Swaps in a nanobody against Legionella 8-oxo-dGTP diphosphatase

Target sequence: MKVAVAVITDARQRILITQRSQKTTHAGYWEFPGGKLEAGEEATLALIREIEEEVGLEVLHYTFLGEVNHTYSQHRVSLLIYHVDKFSGEAYPREGQMDLRWVDANSLQQFAFPAANLEIIKLLKKQHIIYR

Starting nanobody: QVQLVESGGGLVQAGGSLRLSCAASGSIGSILIMGWYRQAPGKERELVAAITRAGLLIYADSVKGRFTISRDNAKNTVYLQMNSLKPEDTAVYYCNFVIYYVTGGLRTTGDYWGKGTPVTVSS

Predicted structure:
């Protein structure tokens, strides 16, 4: 299974995170916006579609950061990670997320992330998208 | 409800040019992405080019610098200018619109496809 994931940064280098709905697994956990690719869908088009659907932003520029592979109950998930550093619109929760925040990179440790999203944070540090 | 009609395909010699167009008609919602895909015999359908509602352009590596996607939003029409054509560009070209609708407060998103227009590039 492939999932497109966006690490969205604003002009102040803050990162957009969303809080999972109360009615899902890992309720109250935070995550980076993104979603599953549809059958035959290109990853970059999935990224653009999911970001607009989930948080209402129009992607204007992206860069591929890398792939994170994670295994859940013998199902393999491939996270395709993109840095989005230009967009238009104002972010808001569009799909029932409990909360949405722009946070400084130094504050990411204060939030509970699922295991796969922690790997994304490690990738961000390696790519110098965030300091630490 | 949405019908996509491609035109502009045909037979052309290598090094030549073609311009494809695709117009949407019917009950058209909010168009997020307009794109061109192609499928050669025995191969999977692949993305050629796309233009997003915000104007972001996406091209397959194999066509960068040779193909240009453009649109006319007032006419709900997308174009593909294909220059410096090669025999490996031979395929059926399909347009695709990603469109969403809001009905009773619910948003639904769908993919809409044209019937395809054949392009043959002879050597």
């Amino acid at each position: 299974m492939k999932v497109a994931v966006a690490v969205i940064t604003d002009a102040r280098q803050r990162i957009l995170i969303t809080q999972r709905s109360q009615k899902t697994t890992h309720a109250g956990y935070w995550e980076f916006p993104g979603g599953k690719l549809e059958a035959g869908e290109e990853a970059t088009l999935a990224l653009i579609r999911e970001i607009e659907e989930e948080v209402g932003l129009e992607v204007l520029h992206y860069t591929f950061l890398g792939e994170v592979n994670h295994t859940y109950s013998q199902h393999r998930v491939s996270l395709l990670i993109y840095h989005v550093d230009k967009f238009s619109g104002e972010a808001y929760p569009r799909e029932g997320q409990m909360d949405l925040r722009w946070v400084d990179a130094n504050s990411l440790q204060q939030f509970a992330f699922p295991a796969a999203n922690l790997e994304i944070i490690k990738l961000l540090k390696k790519q110098h998208i965030i300091y630490r | 409800q949405v019908q996509l009609v491609e035109s502009g395909g045909g037979l052309v010699q290598a090094g030549g040019s073609l311009r494809l167009s695709c117009a949407a008609s019917g009950s058209i919602g909010s168009i997020l992405i307009m794109g061109w895909y192609r499928q050669a015999p025995g191969k999977e359908r692949e993305l050629v080019a796309a233009i997003t509602r915000a104007g972001l352009l996406i091209y397959a590596d194999s066509v960068k610098g040779r193909f240009t996607i453009s649109r006319d939003n007032a006419k709900n029409t997308v174009y593909l200018q294909m220059n410096s054509l090669k025999p490996e560009d031979t395929a059926v070209y399909y347009c695709n619109f990603v469109i969403y609708y809001v009905t009773g407060g619910l948003r639904t998103t769908g993919d809409y496809w044209g019937k395809g227009t054949p392009v043959t590039v002879s050597s």

The site on the 8-oxo-dGTP diphosphatase centred on a helix, with a hydrophobic patch around L45 and I48 followed by R49 and an acidic run, E52 to E54. Beside it lay a strand region carrying E58, L60 and Y62, and loops carrying E38 to E42 and Y92 to E95. Residues are numbered sequentially along each chain, not by an antibody scheme. All structures and binding outcomes here were computed, and none has experimental support.

The first design made the swap Y100L in the binder's CDR3, where the tyrosine only grazed the target's E52. Given this swap, the binder was predicted to bind far better, and it became the current lead. Leucine also just grazed E52, but the binder's A54 gained a backbone hydrogen bond to the target's E58, and its V98 and R107 settled against R49 and G56. Removing the bulky ring may have let the binder seat more closely.

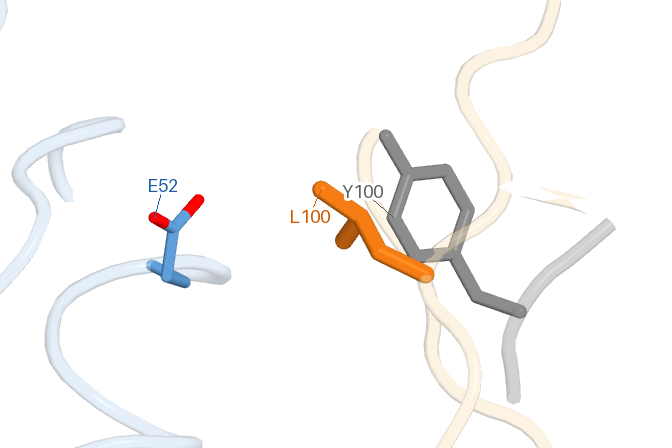
Y100L beside the target's E52, with the old side chain in gray, the new one in orange and target residues in blue. These views use one predicted model apiece and draw its polar contacts as dashes; the text goes by what most predictions agree on, which may be fewer bonds.

Next came R107N in CDR3. The arginine formed a salt bridge and a hydrogen bond with the target's E52 and lay against E53 and G56. The result was likely a far poorer binder than the current lead, and was dropped. No reliable pose emerged, so the cause was uncertain; a short, polar amide may have suited this spot badly.

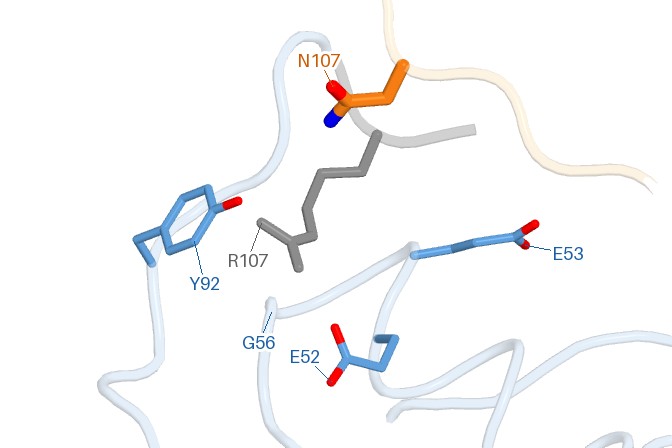
R107N laid onto the lead's pose, with the target's E52, E53, G56 and Y92.

The following design combined L32I, I58F and G104S. The binder's L32, in CDR1, rested on the target's E52; I58, in CDR2, brushed T44, L45 and Y62; and G104, in CDR3, had no lasting contact. Predicted binding improved, and all three swaps entered the current lead. F58 packed against T44, L45, I48 and Y62, I32 stayed on E52, and S104 skimmed E95. The binder's R107 traded its salt bridge for more hydrogen bonds to the target's backbone. An aromatic ring filling the hydrophobic patch was a plausible cause, though no swap was isolated.

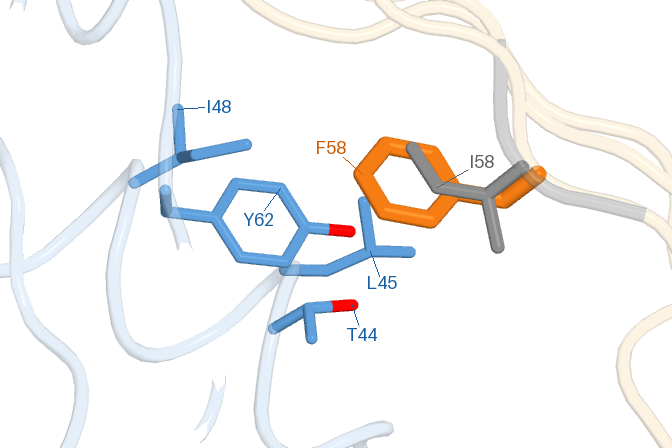
I58F with the target's T44, L45, I48 and Y62.

I32H, L56V and L106H came together. The binder's I32 sat on the target's E52, L56 in CDR2 covered V59, L60 and Y62, and L106 in CDR3 brushed E95. With these swaps, the modelled grip was far weaker, and the lead stood. The complex could not be placed with confidence. Three aliphatic side chains had become shorter or more polar, and the blame could not be divided.

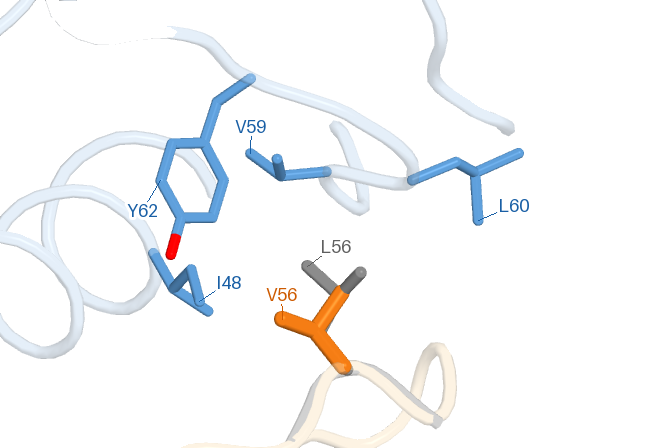
L56V laid onto the lead's pose, with the target's I48, V59, L60 and Y62.

D111R changed a CDR3 aspartate that had no stable contact with the target. In its presence, computed binding appeared enhanced, and the swap joined the current lead. The arginine formed salt bridges with the target's E38 and E41. Pairing with this acidic loop apparently outweighed the cost of lying near the target's positive R49.

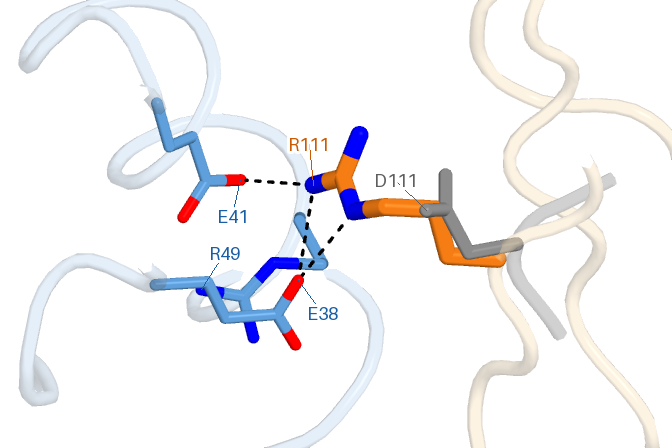
D111R with the target's E38, E41 and R49.

I32P replaced the CDR1 isoleucine resting on the target's E52. This form was predicted to perform worse than the current lead and was not kept. Proline still met E52, but the binder's R107 lost its hydrogen bonds to the backbone of E52 and E53. Proline's constrained backbone may have shifted CDR1 and disturbed the neighbouring CDR3.

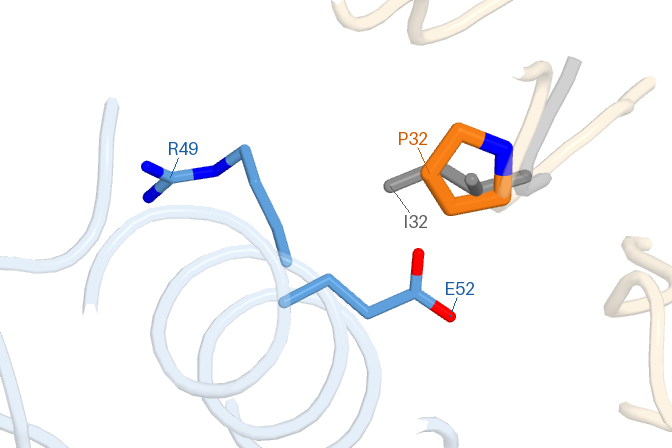
I32P with the target's R49 and E52.

The next design carried M34A, L56T and Y101K. Of the old binder residues, only L56 held a steady contact, against the target's L60 and Y62. Given these swaps, the binder was expected to bind worse, so they were discarded. T56 merely brushed Y62, while A34 and K101 made no lasting contact. Lost hydrophobic cover was a likely cause, although the other swaps could have altered the binder's own structure.

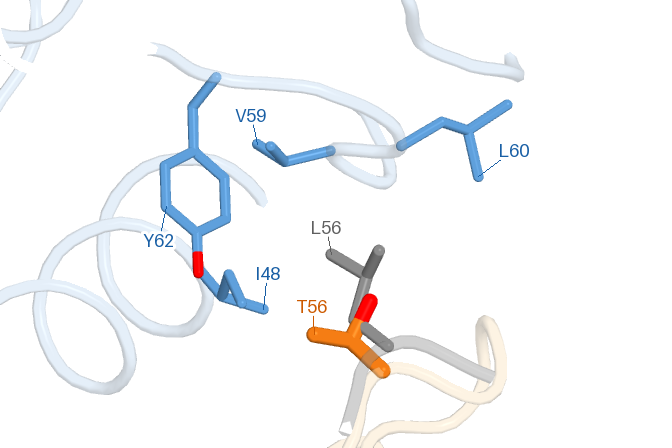
L56T with the target's I48, V59, L60 and Y62.

L100M exchanged the CDR3 leucine, by now packed against the target's E52. It gave a binder likely on par with the current lead, which stayed in place. Methionine kept the contact, with some gains and losses nearby. A flexible, nonpolar side chain of similar size seemed to serve equally well.

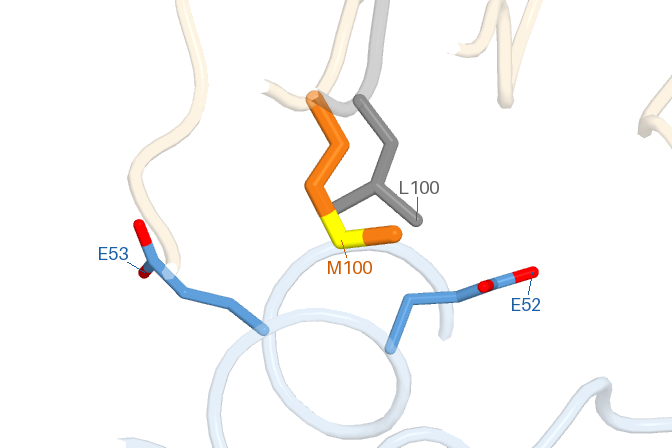
L100M with the target's E52 and E53.

I32L, I33L and A54N followed as a set. In CDR1, I32 touched the target's E52 and I33 touched L45 and I48; in CDR2, A54 lay on E58 and hydrogen-bonded to it through the backbone. Modelled binding was impaired, and the set was dropped. L32 stayed on E52, and N54 added contact with L60 and a hydrogen bond to the backbone of V59. However, L33 lost I48, and the binder's L56 lost Y62. The hydrophobic losses may have outweighed the new bond.

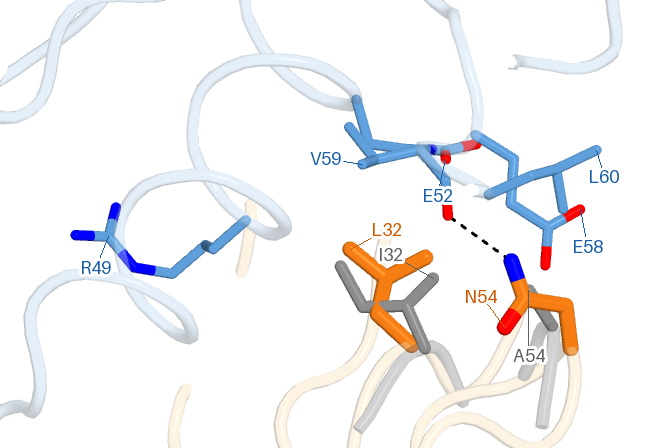
A54N and I32L with the target's R49, E52, E58, V59 and L60.

L100S, S104G and R111F all fell in CDR3. L100 lay against the target's E52, S104 had no steady partner, and R111 paired with E38 and E41. With these swaps, the predicted grip was much weaker, and the lead was unchanged. S100 scarcely reached E52, and G104 remained out of contact. F111 lay against E38, E41 and R49 but could form no salt bridges, and the binder's F58 lost I48. Losing charge pairing and packing together probably explained the drop.

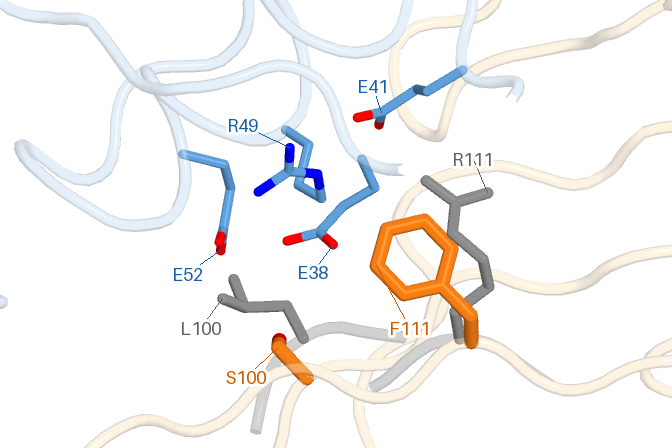
R111F and L100S with the target's E38, E41, R49 and E52.

T109S altered a CDR3 threonine that touched the target's R49 and E53 and hydrogen-bonded to E53. Computed binding appeared essentially unaffected, and threonine was retained. Serine lost R49 but kept the bonds to E53, suggesting that the methyl group added little.

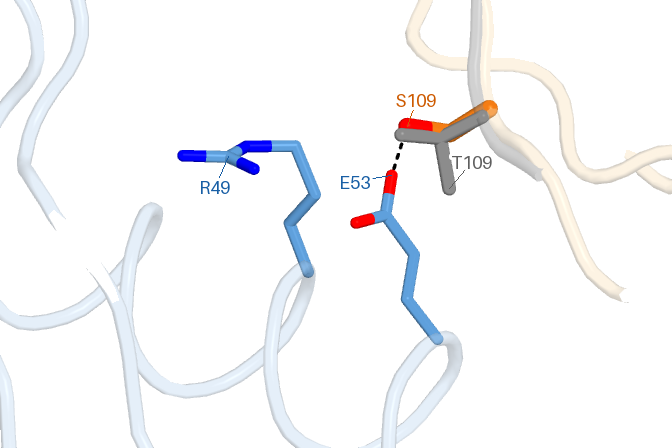
T109S with the target's R49 and E53.

S104A changed a CDR3 serine with no persistent target contact. This form was predicted to perform on a par with the current lead and was not adopted. Alanine found no partner either, consistent with a position at the margin of the interface.

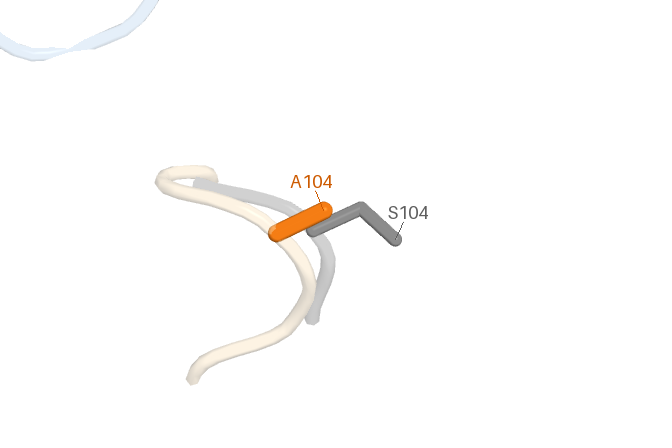
S104A, with no target residue close enough to be drawn.

L100R again replaced the binder leucine lying on the target's E52. Given this swap, the binder was expected to bind worse, and leucine stayed. Arginine made a salt bridge with E52 but also pressed against the target's R94, and the binder's R107 lost contacts along the helix. Repulsion and crowding probably cost more than the bridge returned.

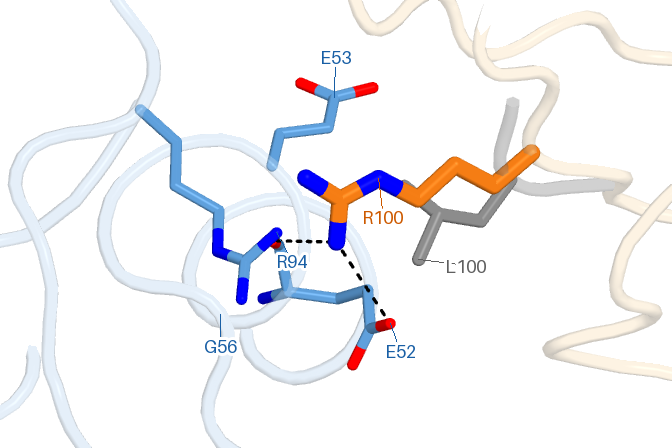
L100R with the target's E52, E53, G56 and R94.

L106F enlarged a CDR3 leucine that rested on the target's E95. The variant was likely level with the current lead and was not taken forward. The ring only grazed E95, while the binder's G105 gained a backbone hydrogen bond to it, perhaps an even trade.

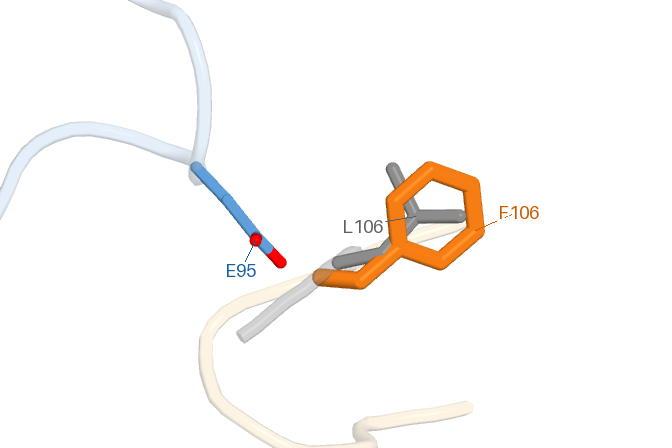
L106F with the target's E95.

T108R changed a CDR3 threonine that lightly touched the target's E53 and R94. Predicted binding was about unchanged, and so the lead stood. Arginine only brushed E53 and formed no salt bridge, so the added charge apparently went unused.

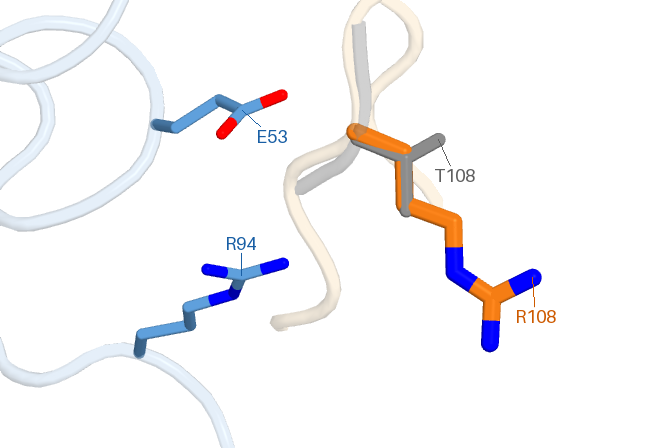
T108R with the target's E53 and R94.

R107A cut back the CDR3 arginine, which now hydrogen-bonded to the target's E52, E53, E54, Y92 and R94 and also lay against V55 and G56. With this swap, the modelled grip was about the same, and arginine was retained. Alanine kept contact with E53 and R94, including a backbone hydrogen bond to R94. The long side chain was thus apparently dispensable here. The contacts did not explain why asparagine had fared so badly, though it was tried in an earlier lead.

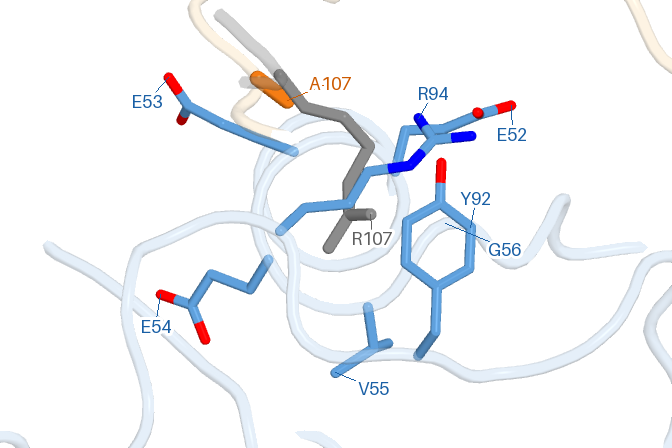
R107A with the target's E52, E53, E54, V55, G56, Y92 and R94.

I33E replaced the CDR1 isoleucine packed against the target's L45 and I48. In its presence, computed binding appeared diminished, and the swap was rejected. Glutamate kept L45 but lost I48 and sat near the target's E41, while the binder's framework residue L47 lost L45. A negative charge probably suited neither the hydrophobic patch nor its acidic rim.

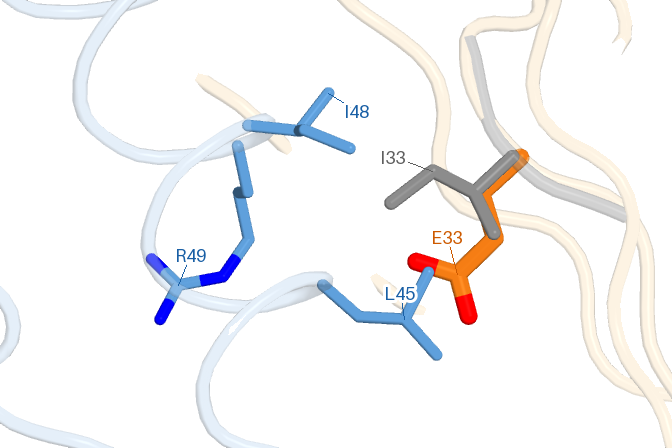
I33E with the target's L45, I48 and R49.

The best design overall carried L32I, I58F, Y100L, G104S and D111R. It had a confidently modelled interface and was predicted to bind far better than the starting nanobody.

Final sequence: QVQLVESGGGLVQAGGSLRLSCAASGSIGSIIIMGWYRQAPGKERELVAAITRAGLLFYADSVKGRFTISRDNAKNTVYLQMNSLKPEDTAVYYCNFVILYVTSGLRTTGRYWGKGTPVTVSS

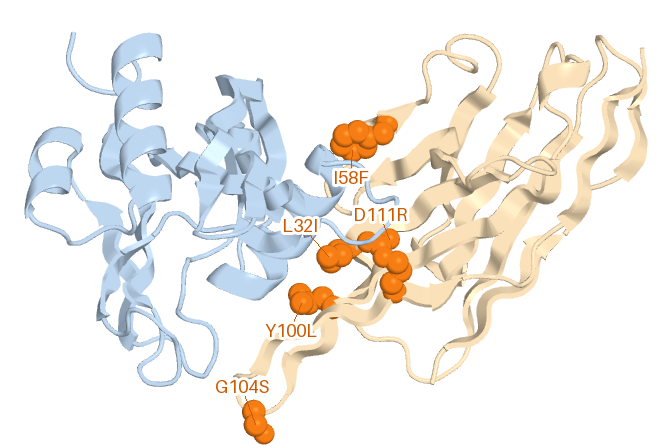
The whole final complex, with the target in pale blue, the binder in pale orange and the side chains that differ from the start as orange spheres.

For this target, the predictions favored hydrophobic cover over L45, I48, L60 and Y62, supplied by the binder's I33, L56 and F58 with help from L47, A50 and T52. The evidence for L56 and F58 came only from combined swaps. Against the target's E52, they favored leucine or methionine at binder position 100, and isoleucine over proline at 32. Positive charge helped at binder position 111, facing the target's E38 and E41, and the binder's R53, never varied, paired with E52 and E58. A small hydroxyl side chain at 109 sufficed to bond with the target's E53, while binder positions 104, 106 and 108 tolerated the single swaps tried, and 107 accepted alanine. The predictions argued against tyrosine or arginine at 100, asparagine at 107, glutamate at 33 and, less certainly, shorter side chains at 56.